Interviewer: What is the target?

Designer: It is a GIY-YIG nuclease family protein from Actinomycetes, possibly just one domain of it.

Interviewer: And where is the site?

Designer: On a helical surface that brings together a stretch near the start of the chain and another much farther along. The binder is an antibody Fv. Every structure and every change in binding here comes from a model's assessment of the interface, and none is measured.

Interviewer: The target sequence is: MAQEDEAEPVLAAIVHEAMRFLVETNRVPIADLAEQLKPVPGLYAVFGTDDAWKDLGLSSDDMRSRPLYVGKAEDSFVSRDLRTHFASGRTGQSTVRRSFAALLRDSLELRGAPRNLELPGHFANYGLMADGDARLTKWMWERLSLAVWPWERTTELKRIERAVVLLLDPPLNIEYLPRASRRDLSSARKAMADDARRWALDNPVD

The starting antibody is: VH: EVQLVESGGGLVKPGGSLKLSCAASGFTISKYLMSWVRQTPEKRLELVAHIYPVEGLTYYPDTVKGRFTISRDNAKNTLYLQMSSLKSEDTAMYYCTRADVINMRFLYWGQGTTLTVSS VL: DIVMTQSHKFMSTSVGDRVSITCKASQDISSQVAWYQQRPGQSPKLLIYSASNRETGVPDRFTGSGSGTDFTFTISSVQAEDLAVYYCQQSYSVSATFGGGTKLEIK

In silico complex, binder last:
């Protein structure tokens, strides 16, 4: 059933529509998400100003048209997941926040910490020390915007997301993309995880 | 320098088959949206097929769907168009193109190769 | 399918004149139009994309405008080498439909 005649030709048309919407429509500043997003499922793309790209140590031929990150909201754009990424201040609970934090480690003076300070472990899922989450959230609110594409349930959203990610090659996406092309991001995340591991060594559990 | 060179055109009877080739140089075709666009004797331009740099993702208009197959050989950096069940209305100059996925614009074109379908 | 209509198949002009070629889409396609030049015996060449963006290396005399359904391609001062057929193309959908073309003739 899922592999019937509509899968291939319909998928290309839907993918093109999604990319066009994500790149060409009006973008919502991250600070305004709660007031402007509709409670529908779909794809979203994160865009940065020229300053955002510079702060992240990234470059592209067309920084205005290339998203930094593409994600999906299977249930709703107003879900807790989007708030966790951009508003919650909980870096340990968000893969995309950890990636931003890793690339902004030096410029925002961020340091990784164990997600749970009372039971240190799982250092790849690091949080941030002191007021690092507040600095990161402020940076995101000042420099990032979001475009959305509402999904009308025409085919599986994950298939559309995968194709869009592969075609747009956003620098902060990890899934679906070659590990070699993400080596700088992986190294930066490892440095944050090492911060968290160092904290645990300096603060042994009695 | 980007170059696209089509070959394989010729004269075919209705119902016949033919395979077009496009040798690409100056870029890696597996990383780009590649397309075939044809120009009829009446000088109309028509999209024939897209192949995306995403496994299994292609597009065909209804006029050729089921009869034409776009493919590529990444080792040879070559694009193909396999055509079957050819009709007289398939008579055209066939262009190999590299397209931009976001703006769907055909930036690079080859010189074309001619297919004539005639009894 | 999105139909792109160029109402004039032929247009006559003189060197130095300003000429405008129109294209109408059968539905709102935002700014998703490209314009191509095809000189005799040559492949089509992209001049304008996204309605108004000039492709690299395209002379300043070529401009594009419009949004929604009505689009215009303008040559501000026609040159002899501008003898060609001009096509619009919608870039809104994967079907990438072309207009019928407008042949510019130089007197």
């Amino acid at each position: 059933m899922a592999q019937e005649d509509e899968a291939e030709p319909v998928l290309a048309a839907i993918v093109h529509e999604a990319m066009r919407f994500l790149v060409e429509t009006n973008r919502v500043p991250i600070a305004d998400l709660a007031e402007q997003l509709k409670p529908v499922p779909g794809l979203y793309a994160v865009f940065g100003t020229d300053d955002a790209w510079k702060d992240l140590g990234l470059s592209s031929d067309d920084m205005r048209s290339r998203p930094l990150y593409v994600g999906k909201a299977e249930d709703s754009f107003v879900s807790r997941d989007l708030r966790t990424h951009f508003a919650s201040g909980r870096t340990g609970q968000s893969t995309v926040r950890r990636s931003f934090a890793a690339l902004l480690r030096d410029s925002l003076e961020l340091r990784g910490a164990p997600r749970n300070l009372e039971l240190p472990g799982h250092f790849a899922n690091y949080g941030l020390m002191a007021d690092g989450d507040a600095r990161l959230t402020k940076w995101m609110w000042e420099r990032l915007s979001l475009a959305v594409w509402p999904w009308e349930r025409t085919t599986e959203l994950k298939r559309i997301e995968r194709a869009v990610v592969l075609l747009l090659d956003p620098p902060l996406n990890i899934e679906y993309l070659p590990r070699a092309s993400r080596r700088d991001l992986s190294s930066a995340r490892k440095a944050m995880a090492d911060d968290a591991r160092r904290w645990a060594l300096d603060n042994p559990v009695d | 320098e980007v170059q696209l060179v089509e070959s394989g055109g010729g004269l075919v009877k209705p119902g016949g088959s033919l395979k077009l080739s496009c040798a690409a140089s100056g870029f890696t075709i597996s990383k780009y949206l590649m397309s075939w666009v044809r120009q009829t004797p009446e000088k109309r331009l028509e999209l024939v097929a897209h192949i995306y740099p995403v496994e299994g993702l292609t597009y065909y208009p209804d006029t050729v769907k089921g009869r034409f197959t776009i493919s590529r050989d990444n080792a040879k950096n070559t694009l193909y168009l396999q055509m079957s069940s050819l009709k007289s209305e398939d008579t055209a100059m066939y262009y190999c193109t590299r397209a931009d996925v976001i703006n769907m614009r055909f930036l690079y074109w080859g010189q074309g190769t001619t297919l004539t379908v005639s009894s | 399918d999105i139909v792109m209509t160029q109402s004039h198949k032929f247009m006559s002009t003189s060197v130095g004149d300003r000429v405008s070629i129109t294209c109408k889409a059968s539905q709102d396609i935002s700014s998703q139009v490209a314009w191509y030049q095809q000189r005799p015996g040559q492949s089509p060449k992209l001049l304008i994309y996204s309605a108004s963006n000039r492709e690299t290396g395209v002379p300043d005399r070529f401009t594009g405008s419009g949004s929604g359904t009505d689009f215009t391609f303008t040559i501000s001062s026609v040159q002899a080498e501008d003898l060609a057929v001009y096509y619009c193309q919608q870039s809104y959908s994967v079907s990438a439909t072309f207009g019928g073309g407008t042949k510019l003739e130089i007197k």

How do they fit together?

Designer: Numbering runs sequentially along each chain, and residues marked VH or VL are the antibody's. CDR-H2 lies against target Leu11, Ala12, Ala163, Leu166 and Leu167. CDR-H3 reaches target His16, Met19, Val23, Leu167 and Leu168, while VL meets target Ala13, His16, Arg20 and Glu24. Each trial is built on, and compared with, the best design so far, which we call the reference.

Interviewer: The first trial changes VH Val54 to Thr. Is predicted binding worse or better?

Designer: Far worse. In CDR-H2, VH Val54 rests against target Ala163, Leu166 and Leu167, but with threonine the model cannot place the antibody with confidence. Threonine has nearly valine's shape, with a hydroxyl replacing a methyl, so a plausible cost is burying a polar group on a nonpolar patch.

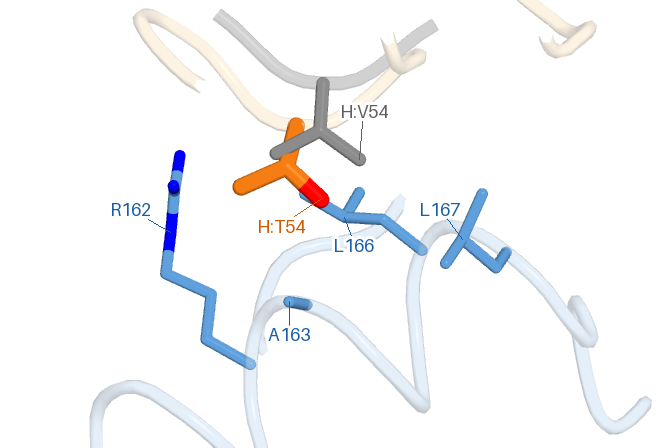
VH Val54 to Thr beside target Arg162, Ala163, Leu166 and Leu167, with the old side chain gray, the new one orange and the target's residues blue. Each close-up shows one of several predicted models, with close polar atoms joined by dashes; a bond that most other predictions lack is treated as absent in the text.

Interviewer: Take VH Ile29 to Phe with VL Gln32 to Asn. I claim the variant and the reference are predicted to bind about equally. True or false?

Designer: False; the variant is predicted to bind better and becomes the reference. VL Gln32, in CDR-L1, lies against target Arg20 and hydrogen bonds to target Glu24. The shorter asparagine keeps that bond without the packing. Neither residue at VH 29, in CDR-H1, has a lasting target contact, so any effect there is probably indirect. The contacts don't explain the gain, and neither mutation can be credited alone.

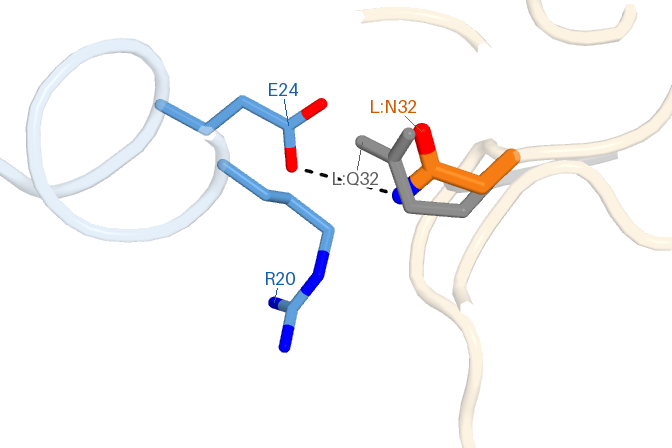
VL Gln32 to Asn, with target Arg20 and Glu24.

Interviewer: If we change VH Ile102 to Val, would predicted binding suffer?

Designer: No, it would stay about level, and the reference keeps isoleucine. This CDR-H3 residue nestles against target Val23 and Leu168. Valine, one carbon smaller, retains Val23 but no longer reaches Leu168, which suggests that the extra reach adds little.

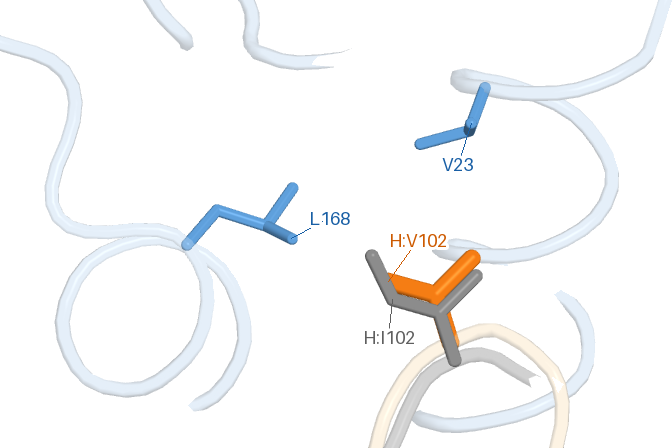
VH Ile102 to Val, with target Val23 and Leu168.

Interviewer: Does VH Tyr59 to Lys gain or lose predicted affinity?

Designer: It loses a great deal. VH Tyr59, in CDR-H2, only grazes target Ala12, yet the lysine variant has no reliable bound arrangement. So faint a contact doesn't account for the loss. Perhaps the ring supports the surrounding loops in a way a flexible, charged chain cannot.

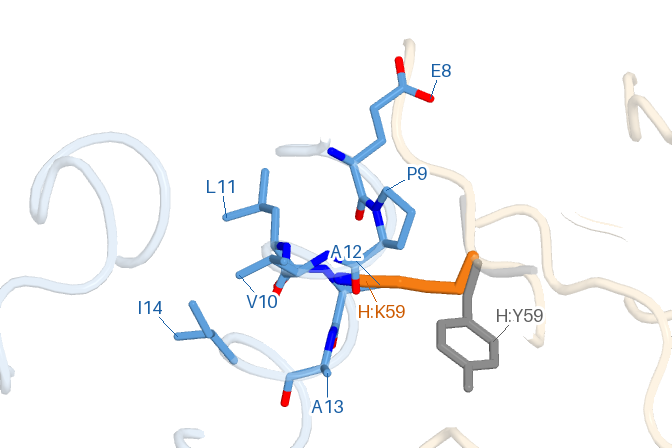
VH Tyr59 to Lys, laid onto the earlier design's pose, with target Glu8 through Ile14.

Interviewer: Is modelled binding worse or better with VL Asn32 to Leu?

Designer: Worse. Leucine packs against target Arg20, but its hydrocarbon side chain cannot replace asparagine's hydrogen bond to target Glu24. Glutamine and asparagine both offer an amide to that carboxylate, so I infer that the polar partnership is worth more here than the packing.

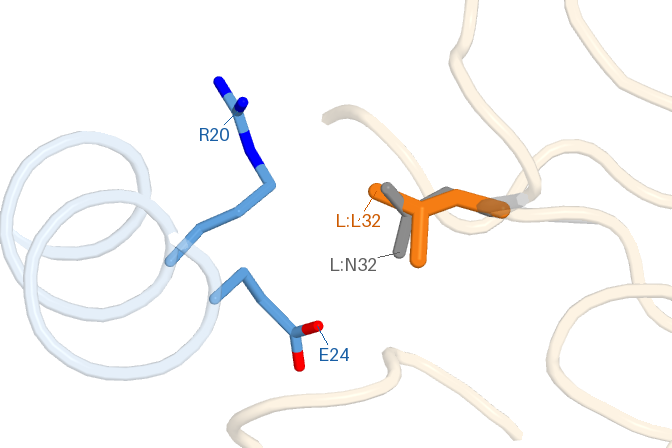
VL Asn32 to Leu, with target Arg20 and Glu24.

Interviewer: True or false: VL Tyr92 to His leaves predicted binding about the same?

Designer: False; the variant is predicted to bind worse. VL Tyr92, in CDR-L3, hydrogen bonds through its backbone to target His16 and Arg20, and also lies against Arg20. Histidine keeps all of this, so the contacts alone give no explanation. Tyrosine's larger, electron-rich ring may simply be a better surface for arginine.

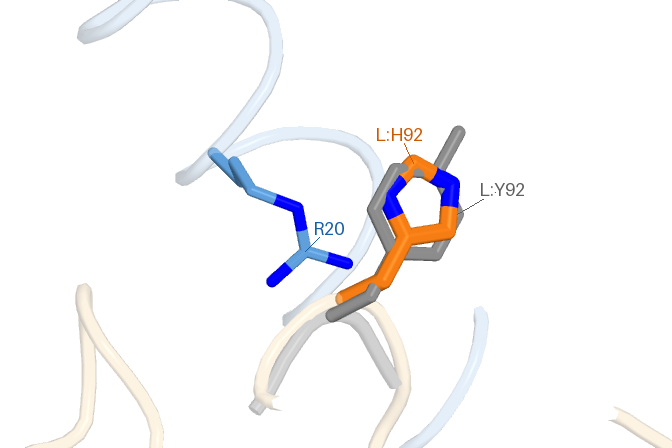
VL Tyr92 to His, with target Arg20.

Interviewer: Would predicted binding suffer with VL Tyr92 to Glu?

Designer: Yes, severely. Glutamate forms a salt bridge with target Arg20 and keeps the backbone bond to target His16. However, the packing and backbone bond with Arg20 disappear, as does the bond from VL Asn32 to target Glu24. An exposed salt bridge competes with water and may be poor compensation. Both replacements are consistent with a preference for a broad aromatic ring.

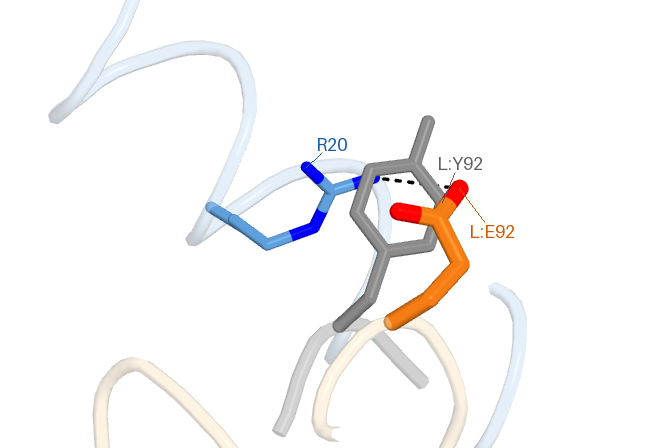
VL Tyr92 to Glu, with target Arg20.

Interviewer: Explain whether VH Pro53 to Glu, together with VH Leu57 to Tyr, gains or loses predicted affinity.

Designer: The pair loses heavily. In the reference, VH Pro53 sits against target Leu167, and VH Leu57 against target Leu11 and Ala12. The variant yields no trustworthy complex, so its contacts are unknown. Glutamate removes proline's backbone restraint and brings charge to a nonpolar surface, while tyrosine adds bulk. Either or both could upset CDR-H2.

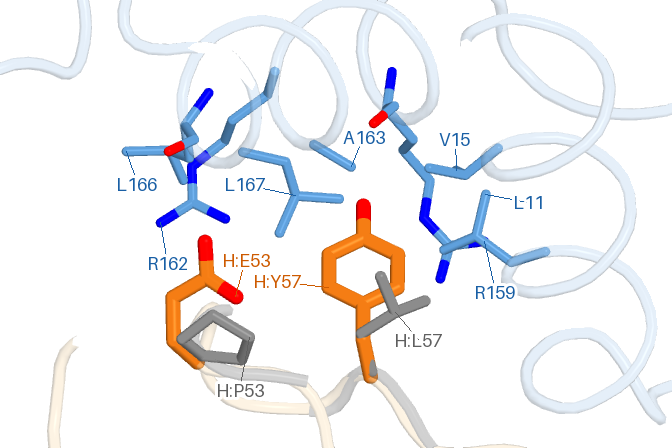
VH Pro53 to Glu and VH Leu57 to Tyr, laid onto the earlier design's pose, with target Leu11, Val15, Arg159, Arg162, Ala163, Leu166 and Leu167.

Interviewer: What about VH Tyr59 to Leu with VL Ser93 to Asn: worse or better in the prediction?

Designer: Much worse. At VH 59, a glancing contact with target Ala12 gives way to an equally faint one with target Pro9. At VL 93, in CDR-L3, serine and asparagine both just brush target His16. These small shifts don't explain the drop, and this trial alone cannot separate the mutations.

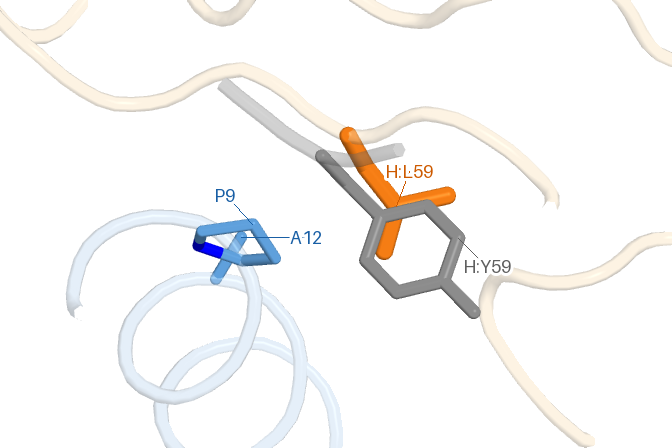
VH Tyr59 to Leu, with target Pro9 and Ala12.

Interviewer: Suppose I claim that VH Tyr59 to Leu, by itself, is predicted to match the reference. True or false?

Designer: False; predicted binding is far worse, so this mutation is damaging even without its partner. Leucine has no consistent contact with the target, where tyrosine grazed Ala12, and the bond between VL Asn32 and target Glu24 is lost. That change across the interface hints that tyrosine helps set how the whole antibody sits. As both lysine and leucine fare badly, neither a long chain nor hydrophobicity seems to substitute for it.

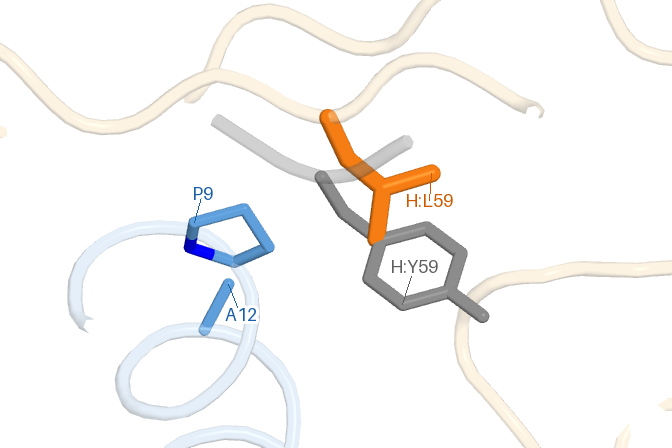
VH Tyr59 to Leu, with target Pro9 and Ala12.

Interviewer: If VH Gly56 to Arg is made, would modelled binding suffer?

Designer: Yes, greatly. The glycine, in CDR-H2, makes no regular contact with the target. Arginine only skims target Glu8, and a backbone hydrogen bond that the reference has between VH Val101 and target His16 is lost. Glycine permits backbone angles that other residues find costly, so replacing it may distort the loop.

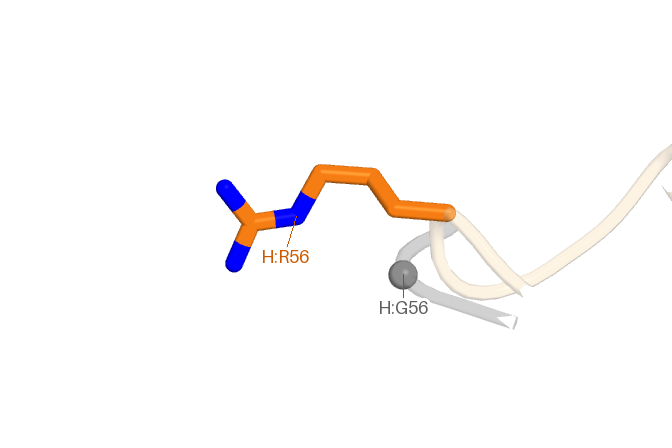
VH Gly56 to Arg, with no target residue close enough to be drawn.

Interviewer: Does VH Thr58 to Gly, combined with VL Ser93 to Asn, gain or lose expected affinity?

Designer: It loses by a wide margin. Originally VH Thr58 lightly touches target Ala12, and VL Ser93 lightly touches target His16. With both changed, the model finds no convincing way to seat the antibody. Glycine might loosen the strand leaving CDR-H2, but neither mutation is tested alone, so the cause stays open.

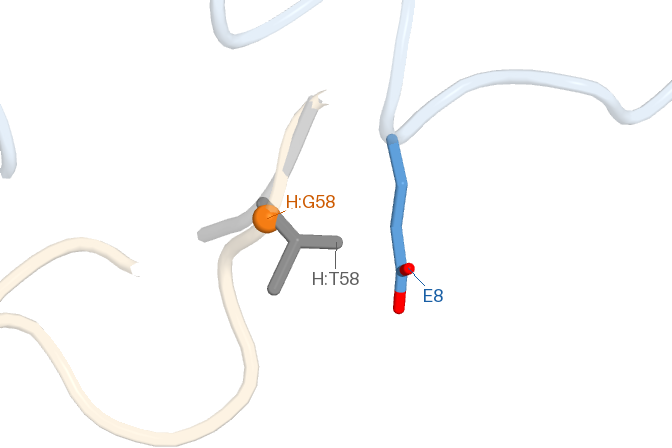
VH Thr58 to Gly, laid onto the earlier design's pose, with target Glu8.

Interviewer: With VL Ser91 to Gly, is predicted binding worse or better?

Designer: Better, and this variant becomes the reference. In the preceding reference, the serine in CDR-L3 makes only marginal contact with target His16. Glycine forms a backbone hydrogen bond to it, a bond that serine also makes in the starting design. Removing the side chain may give the loop room or freedom to recover that geometry.

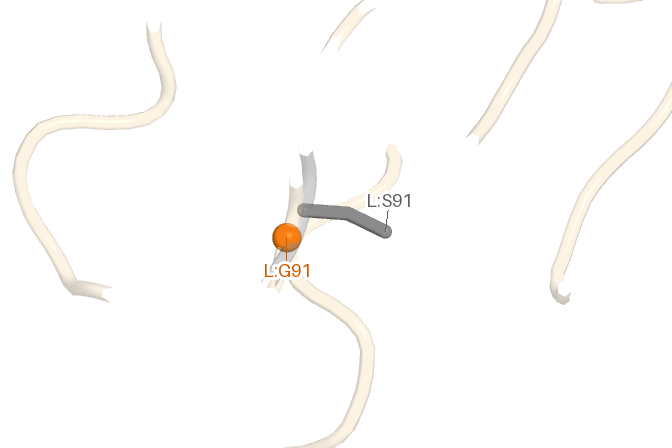
VL Ser91 to Gly, with no target residue close enough to be drawn.

Interviewer: True or false: the VH Val54 to Met variant and the reference are predicted to bind about equally?

Designer: False; the variant is predicted to be much weaker. Valine now lies against target Leu166 and Leu167, and methionine keeps both while adding target Ala163. Wider contact doesn't help, perhaps because a long, flexible chain crowds the site. Taken with threonine, this suggests the position needs to be both compact and nonpolar.

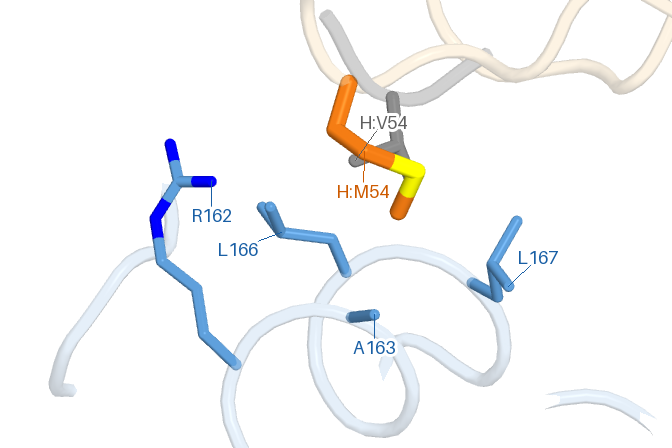
VH Val54 to Met, with target Arg162, Ala163, Leu166 and Leu167.

Interviewer: Would predicted binding suffer from VH Ile102 to Val plus VL Glu55 to His?

Designer: No, it would hold roughly steady, and the reference stands. Isoleucine here contacts target Met19, Val23 and Leu168, while valine keeps only Val23. At VL 55, in CDR-L2, neither residue engages the target consistently. This agrees with the earlier tolerance of valine.

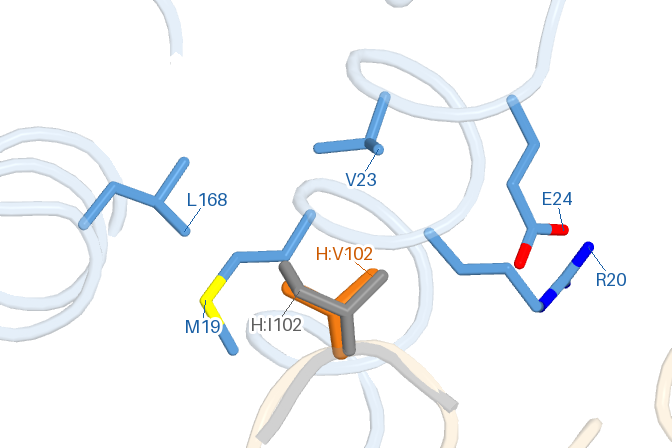
VH Ile102 to Val, with target Met19, Arg20, Val23, Glu24 and Leu168.

Interviewer: Which design is best overall?

Designer: The one carrying VH Ile29 to Phe, VL Gln32 to Asn and VL Ser91 to Gly. It is predicted to bind far better than the start, with a confidently modelled interface. Its sequence is: VH: EVQLVESGGGLVKPGGSLKLSCAASGFTFSKYLMSWVRQTPEKRLELVAHIYPVEGLTYYPDTVKGRFTISRDNAKNTLYLQMSSLKSEDTAMYYCTRADVINMRFLYWGQGTTLTVSS VL: DIVMTQSHKFMSTSVGDRVSITCKASQDISSNVAWYQQRPGQSPKLLIYSASNRETGVPDRFTGSGSGTDFTFTISSVQAEDLAVYYCQQGYSVSATFGGGTKLEIK

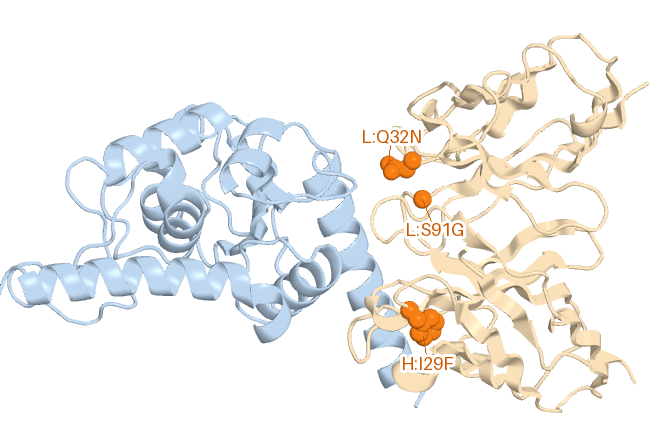
The whole final complex, with the target pale blue, the binder pale orange and side chains that differ from the start as orange spheres.

Interviewer: So what does this target want from a binder?

Designer: The predictions favor close nonpolar packing beside a set of hydrogen bonds. VH Tyr52, Pro53, Val54 and Leu57 cover target Leu11, Ala12, Leu166 and Leu167, with compact valine preferred at VH 54. VH Val101 and Ile102 cover target Met19, Val23 and Leu168, and valine also serves at VH 102.

Target His16 takes backbone bonds from VH Val101, VL Gly91 and VL Tyr92, with VH Met104 and VL Val94 packed against it. The predictions favor glycine at VL 91, tyrosine at VL 92 against target Arg20, and an amide at VL 32 for target Glu24.

They disfavor a polar or longer side chain at VH 54, trading the VL 92 ring for a salt bridge, and giving up the Glu24 bond for packing. They also favor keeping VH Gly56 and Tyr59, however little these touch the target.